User: This 66-residue minibinder covers an arginine-rich helical surface and a nearby aromatic loop on its target, a DUF3263 domain-containing protein from Actinomycetes. How do the two fit together?

Target: MEHIPAPRDGDEPAPPAAAEPALSEREQQILAFEQKWWKHAGAKEQAIRDTFELSSTRYYQLLNALLDNPAALAHDPVLVGRLRRLRSTRARTRRR

Starting binder: PTIRETAIEEVTELFKQMVEVIVENLEDGTLESLELLIYIVRGTLQDMYMIVMEAIEEEKEEEAQQ

Predicted structure:
């Protein structure tokens, strides 16, 4: 009694390459939060803690990474374009 | 440059960039194009306002250290 395994004859195409991930819910919430108006930096810092339970330092680290994410640009090109230009302007003026 | 000089430079540059973006996206006067214009202006004003408020706070902190 012999059992010879049949060769695999699946011709199933390889799964597509992993698509770039869509924005997470947190990432979408960060972009929406950036559309709000604030009277001063302290008010924004408090709202960041209340909304995301993040320090300002951690929040801006996440935002900076998000601005370089192509999915964020596709999600809201006007907002992301504006924030990228702000970042670039401040980087140039603060380098001195 | 001073805190004030840096803030003026940043605000001035953002205003210039806002005008360029508006011109690049100017369309035939539909309500949608007006909405886009207002969205761009509102966001830029927020950025400029925050730059000025941060500069004011930085000057206060600098004076307190002296």
């Amino acid at each position: 009694m012999e059992h010879i395994p049949a060769p695999r004859d699946g011709d199933e195409p390889a799964p597509p390459a992993a698509a770039e991930p869509a924005l997470s819910e947190r990432e979408q919430q960060i972009l929406a939060f950036e559309q709000k108006w604030w009277k001063h930096a302290g008010a924004k810092e408090q709202a960041i803690r209340d909304t995301f339970e993040l320090s300002s330092t951690r929040y801006y680290q996440l935002l900076n990474a998000l601005l370089d994410n192509p999915a964020a640009l596709a999600h809201d090109p006007v907002l992301v374009g504006r924030l990228r230009r702000l970042r670039s302007t401040r980087a140039r003026t603060r380098r001195r | 440059p001073t805190i004030r000089e840096t803030a003026i430079e940043e605000v001035t540059e953002l205003f210039k960039q806002m005008v360029e973006v508006i011109v690049e996206n100017l369309e035939d006067g539909t309500l949608e194009s007006l909405e886009l214009l207002i969205y761009i202006v509102r966001g830029t004003l927020q950025d400029m306002y925050m730059i000025v408020m941060e500069a004011i706070e930085e000057e206060k902190e600098e004076e307190a250290q002296q």

Expert: The binder's first helix lies along the target's Arg85 to Arg94. Its second runs past the target's Asp76, Val78 and Arg82 and meets the loop around Trp37. All structures and outcomes here are computed, with no experimental measurement behind them.

User: The first trial puts threonine in place of Arg42 and methionine in place of Gln46, both in the binder's second helix. What happens?

Expert: Arg42 hydrogen-bonds to the target's Gln35 backbone, and Gln46 rests against its Trp37. The variant scores far below the starting design. No reliable pose emerges, so neither mutation can be singled out.

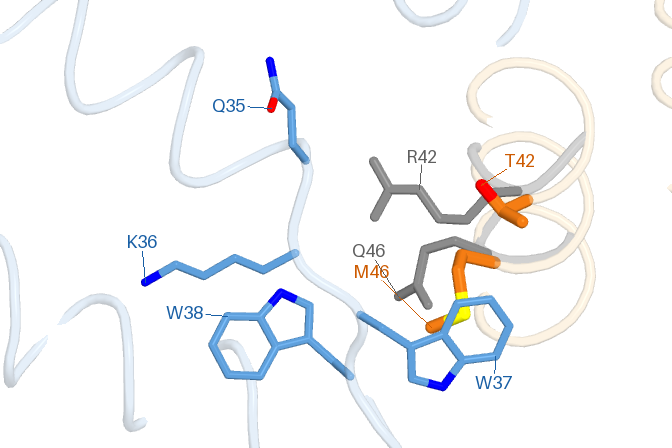
Thr42 and Met46, overlaid on the earlier pose near the target's Gln35 and Trp37, with old side chains gray, new ones orange and target residues blue. Only one of the repeated predictions is pictured each time, with dashes for its possible hydrogen bonds; the text counts only contacts that most of the models share.

User: What about phenylalanine in place of Leu14, in the first helix?

Expert: Leu14 packs against the target's Leu86 and Thr89. The variant is expected to be a much weaker binder. Phenylalanine touches the same residues, but the binder's Glu10 loses contact with Thr89, so the ring may be too bulky here.

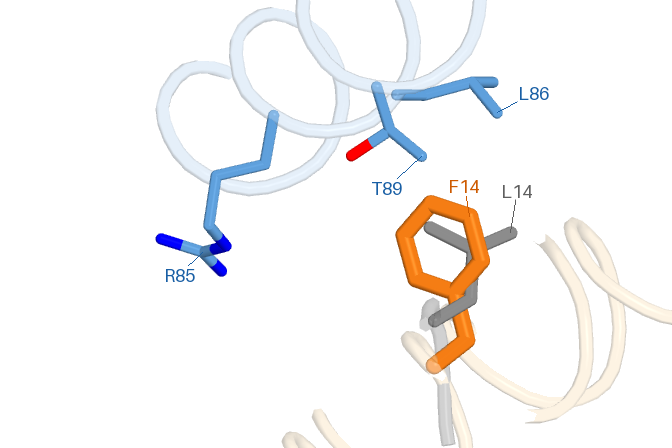
Phenylalanine in place of Leu14, beside the target's Leu86 and Thr89.

User: And arginine in place of Tyr39, in the second helix?

Expert: Tyr39 hydrogen-bonds to the target's Gln35 and Asp76 and leans on Val78. This variant outperforms the start in silico and becomes the best design so far. Arginine keeps the Val78 contact and forms a salt bridge with Asp76, the likely source of the gain. Elsewhere, the binder's Glu10 pairs with the target's Arg90, while its Arg42 and Leu45 loosen their contacts.

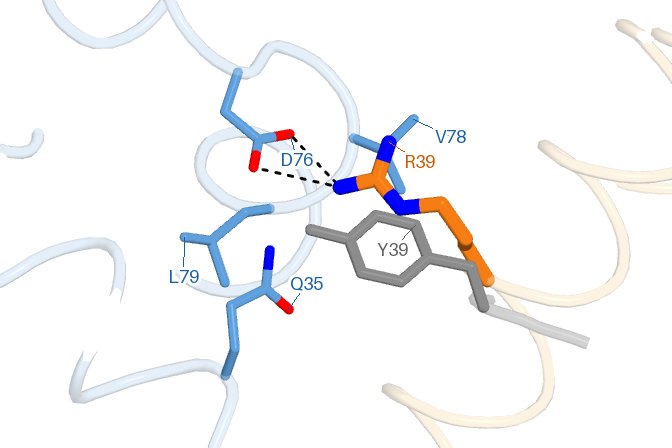
Arginine in place of Tyr39, near the target's Gln35, Asp76 and Val78.

User: Building on Arg39, how do glycine in place of Thr6 and valine in place of Leu14 fare?

Expert: Thr6 only grazes the target's Thr93 and Arg94, while Leu14 sits against Leu86. The pair scores below the best design so far. Glycine makes no lasting contact, and valine hardly reaches Leu86. Either thinner packing or glycine's tendency to destabilize helices could be responsible.

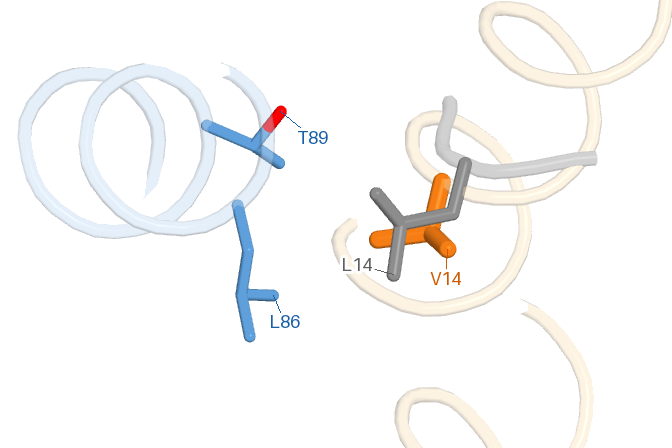
Valine in place of Leu14, by the target's Leu86 and Thr89.

User: What does glutamate in place of Asp47 do?

Expert: Asp47, in the second helix, forms a salt bridge with the target's Arg82 and packs against both it and Leu86. The variant underperforms badly in silico. Glutamate keeps all those contacts, so they don't explain the drop. Perhaps the site has little room for an extra methylene.

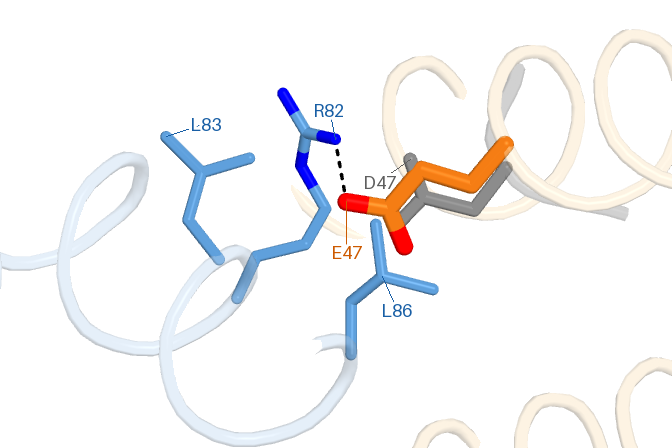
Glutamate in place of Asp47, near the target's Arg82 and Leu86.

User: How about serine in place of Tyr49 with leucine in place of Ile51?

Expert: Tyr49 lies against the target's Trp37 and Lys39 and hydrogen-bonds to that lysine's backbone; Ile51 just brushes Leu86 and Arg90. A weaker binder is expected. Leucine packs against Arg90, but serine scarcely reaches Trp37, and the binder's Glu10 loses its bridge to Arg90. Removing the ring from the loop plausibly hurts, though the mutations aren't separated.

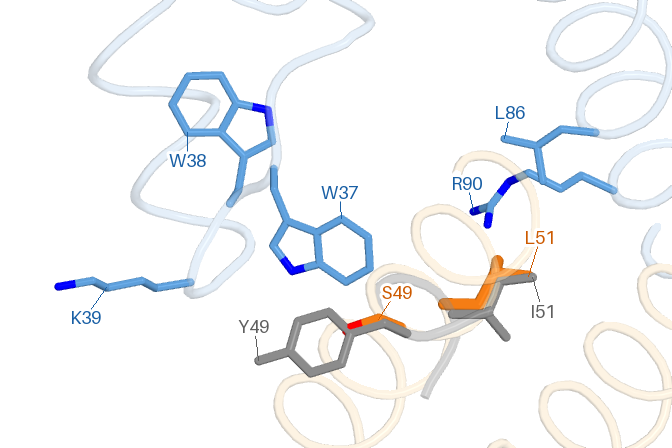
Ser49 and Leu51, with the target's Trp37, Lys39, Leu86 and Arg90.

User: And lysine in place of Gln46 with leucine in place of Asp47?

Expert: Gln46 now hydrogen-bonds to the target's Lys36 backbone and touches Trp37, while Asp47 pairs with Arg82. The result scores far below the best design so far, and its placement on the target is uncertain. Removing an acid and adding a base probably suits this positive surface poorly.

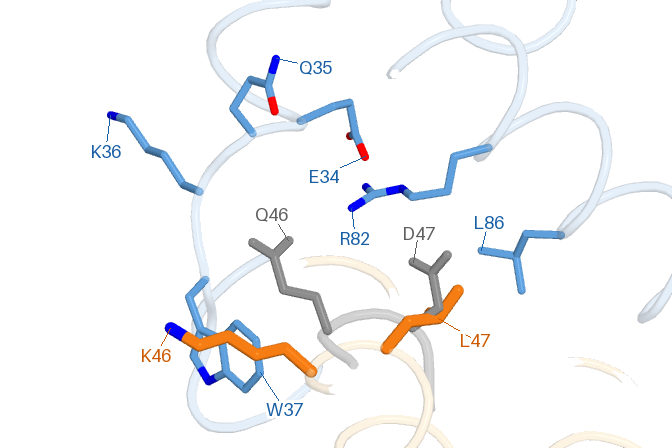
Lys46 and Leu47, overlaid on the earlier pose near the target's Lys36, Trp37 and Arg82.

User: What happens with only asparagine in place of Gln46?

Expert: Gln46 has that same hold on the target's Lys36 backbone and Trp37. The variant underperforms in silico. Asparagine still touches Trp37 but loses the hydrogen bond, presumably because its shorter side chain cannot reach Lys36.

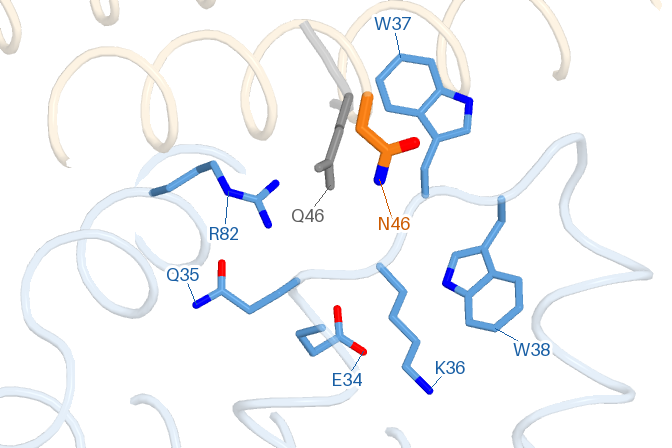
Asparagine in place of Gln46, beside the target's Lys36 and Trp37.

User: What of lysine in place of Glu13 and glutamine in place of Arg42?

Expert: Glu13, in the first helix, touches the target's Thr89 and bridges to Arg92; Arg42 has only marginal contact with Trp37. This combination is expected to be a weaker binder. Gln42 settles against Trp37, but Lys13 brings a positive charge close to Arg92, and the binder's Gln46 loses its backbone hydrogen bond. Repulsion may contribute, though neither mutation is isolated.

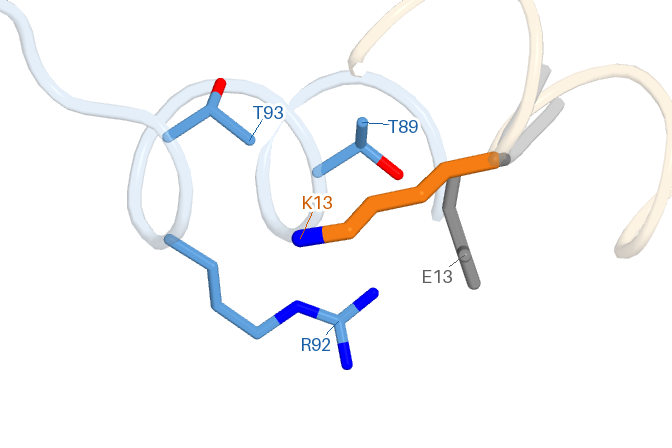
Lysine in place of Glu13, near the target's Thr89 and Arg92.

User: Suppose the binder has methionine in place of Leu14 and lysine in place of Glu58?

Expert: Leu14 contacts the target's Leu86, while Glu58, late in the second helix, has no steady partner in this design. The variant scores far lower. Methionine keeps the Leu86 contact, Lys58 sits near the like-charged Arg94, and the binder's Glu10 parts from Arg90. Both repulsion and a changed fit at position 14 could matter.

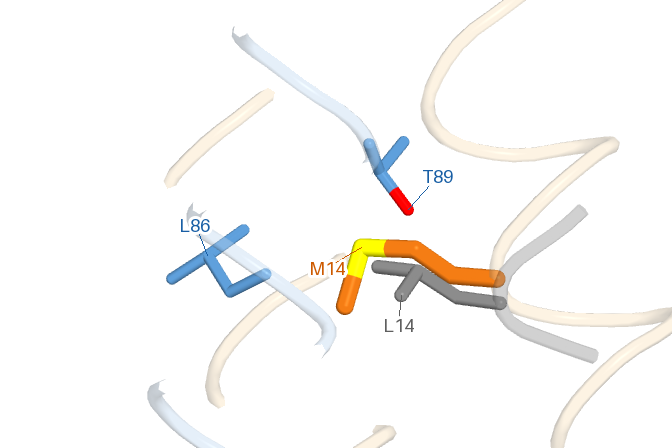
Methionine in place of Leu14, by the target's Leu86 and Thr89.

User: And tryptophan in place of Asp47?

Expert: Asp47 sits against the target's Arg82 and Leu86, pairing with the arginine. In silico, the variant underperforms by a wide margin and finds no dependable pose. Tryptophan removes the charge and adds bulk where even glutamate fares poorly, suggesting a need for a short acid.

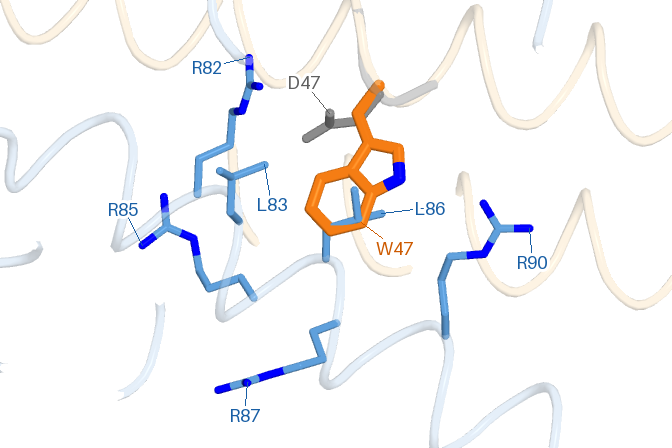
Tryptophan in place of Asp47, overlaid on the earlier pose near the target's Arg82 and Leu86.

User: What if asparagine in place of Gln46 comes with aspartate in place of Met53?

Expert: Gln46 engages the target's Lys36 backbone and Trp37; Met53, further along the second helix, skims the target's Lys39. The pair scores about level with the best design so far and is not kept. Asn46 hydrogen-bonds to the target's Trp38 backbone, and Asp53 to His40 and the Ala41 backbone. The binder's Tyr49 loses part of its grip on the loop, so gains and losses may cancel.

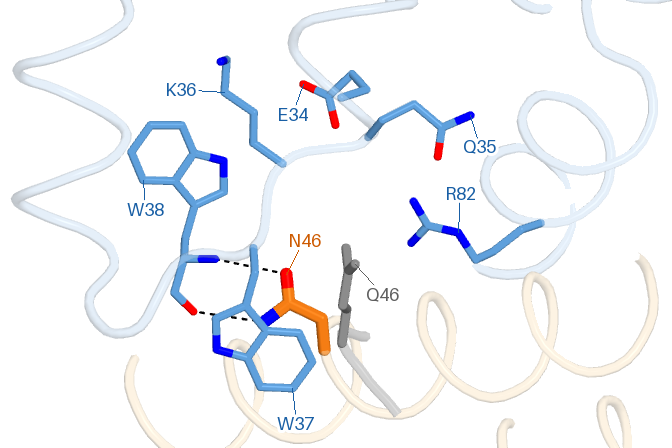
Asparagine in place of Gln46, near the target's Trp37 and Trp38.

User: How does arginine in place of Glu27 fare?

Expert: Glu27, in the first helix, makes no steady contact with the target. The variant is expected to be a stronger binder, and Arg27 joins Arg39 in the best design so far. Arginine has no steady partner either, and the binder's Met50 loses contact with the target's Trp38, so the contacts leave the gain unexplained.

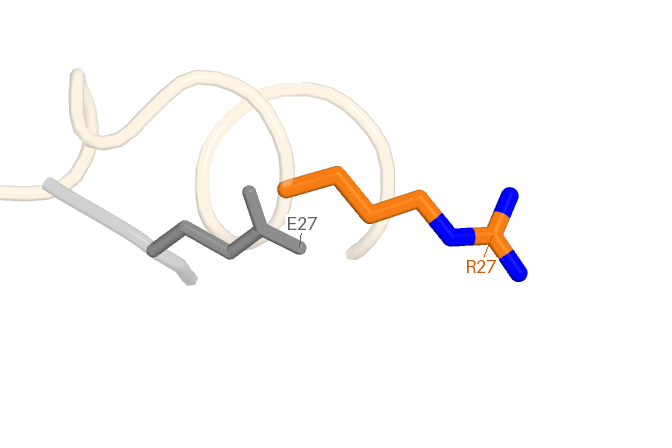
Arginine in place of Glu27, with the old binder overlaid on the new pose and no target residue close enough to draw.

User: From there, what about glutamate in place of Arg39 and glutamate in place of Asp47?

Expert: Arg39 bridges to the target's Asp76, and Asp47 to its Arg82. The variant scores far below the best design so far. Glu39 still touches Val78 but loses the bridge, while Glu47 keeps aspartate's contacts. Since Glu47 alone causes a large drop, the cost of reversing the charge at position 39 is unclear.

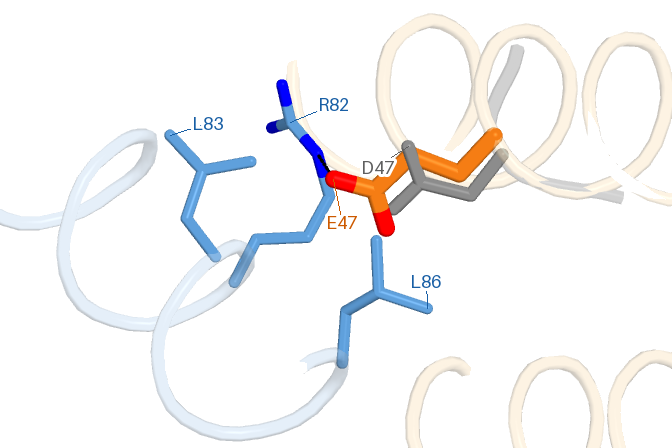
Glutamate in place of Asp47, beside the target's Arg82 and Leu86.

User: And aspartate in place of Met53 by itself?

Expert: Met53 makes only glancing contact with the target's Lys39. This mutation underperforms in silico. Aspartate again hydrogen-bonds to the target's His40 and Ala41, while the binder's Gln46 switches from the Lys36 backbone to that of Trp38. Extra hydrogen bonds need not help, and Asp53's effect seems to depend on its neighbors, since it breaks even alongside Asn46.

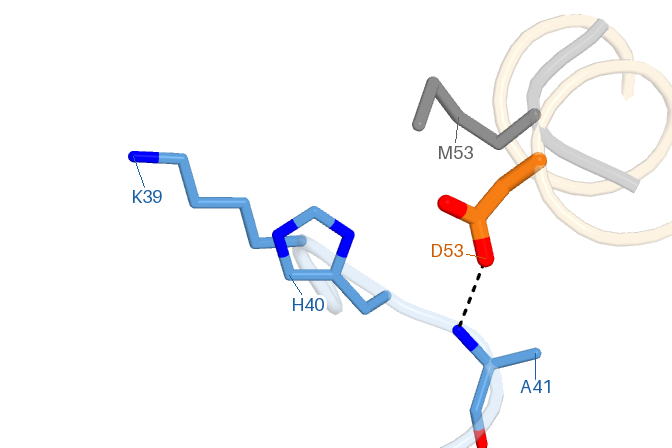
Aspartate in place of Met53, near the target's Lys39, His40 and Ala41.

User: What does serine in place of Glu13 do?

Expert: Glu13 touches the target's Thr89 and pairs with Arg92. The variant scores about the same and is not carried forward. Serine hydrogen-bonds to Arg92, and the binder's Leu14 and Val21 gain packing against Thr89 and Arg85, respectively. This salt bridge therefore appears replaceable.

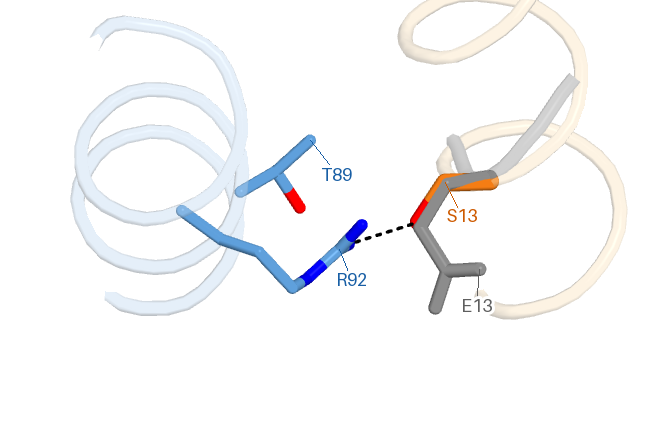
Serine in place of Glu13, by the target's Thr89 and Arg92.

User: How about lysine in place of Glu32 and lysine in place of Arg39?

Expert: Glu32, in the binder's loop, has no steady target contact; Arg39 bridges to the target's Asp76 and rests on Val78. The pair outperforms the best design so far in silico, and both mutations are kept. The binder's Lys39 retains arginine's contacts, and Lys32 adds none, so the contacts neither explain the gain nor show which mutation supplies it.

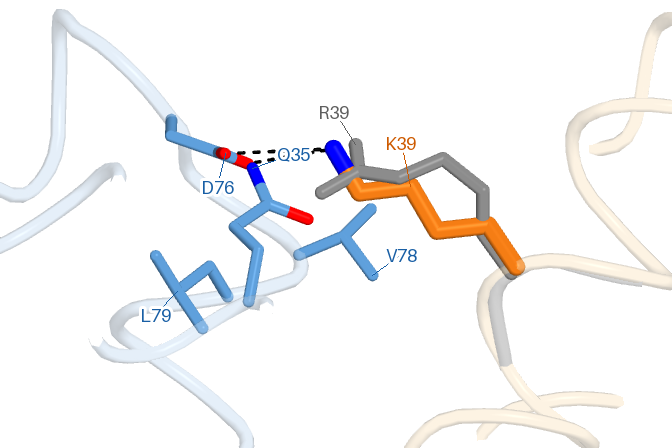
Lysine in place of Arg39, near the target's Asp76 and Val78.

User: Which design is best overall?

Expert: The one with arginine in place of Glu27, lysine in place of Glu32 and lysine in place of Tyr39. It is expected to be a much stronger binder than the start, and its interface is confidently predicted.

Final binder: PTIRETAIEEVTELFKQMVEVIVENLRDGTLKSLELLIKIVRGTLQDMYMIVMEAIEEEKEEEAQQ

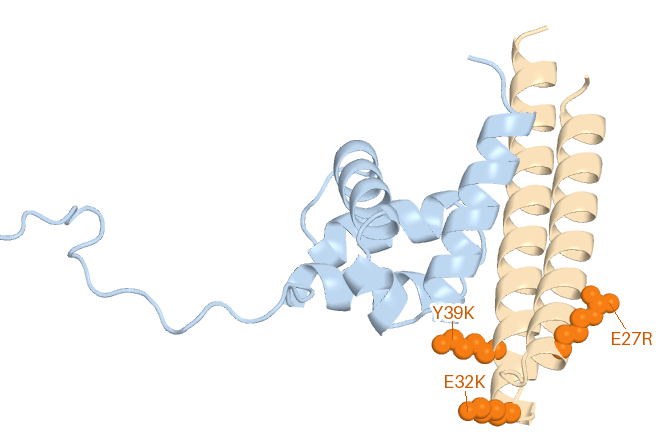
The whole final complex, with the target pale blue, the binder pale orange and side chains that differ from the start as orange spheres.

User: So what does this target want from a binder?

Expert: The predictions favor a long, positive side chain at binder position 39, reaching the target's Asp76 across Val78. They favor aspartate at 47 against Arg82, and leucine at 14 against Leu86. Glutamine at 46 and tyrosine at 49 hold the target's Trp37 loop, with Met50 packing alongside.

The binder's Glu9, Glu10, Glu54 and Glu58 pair with the target's Arg90, Arg92 and Arg94, and its Gln17 hydrogen-bonds to Thr89, though none is changed alone. Position 13 tolerates serine. Positive residues at 27 and 32 accompany predicted gains without steady target contact.

The predictions argue against larger side chains at 47 and against resizing Leu14. More tentatively, they discourage removing the ring at 49 or placing lysine at 13 or 58, where it faces the target's arginines.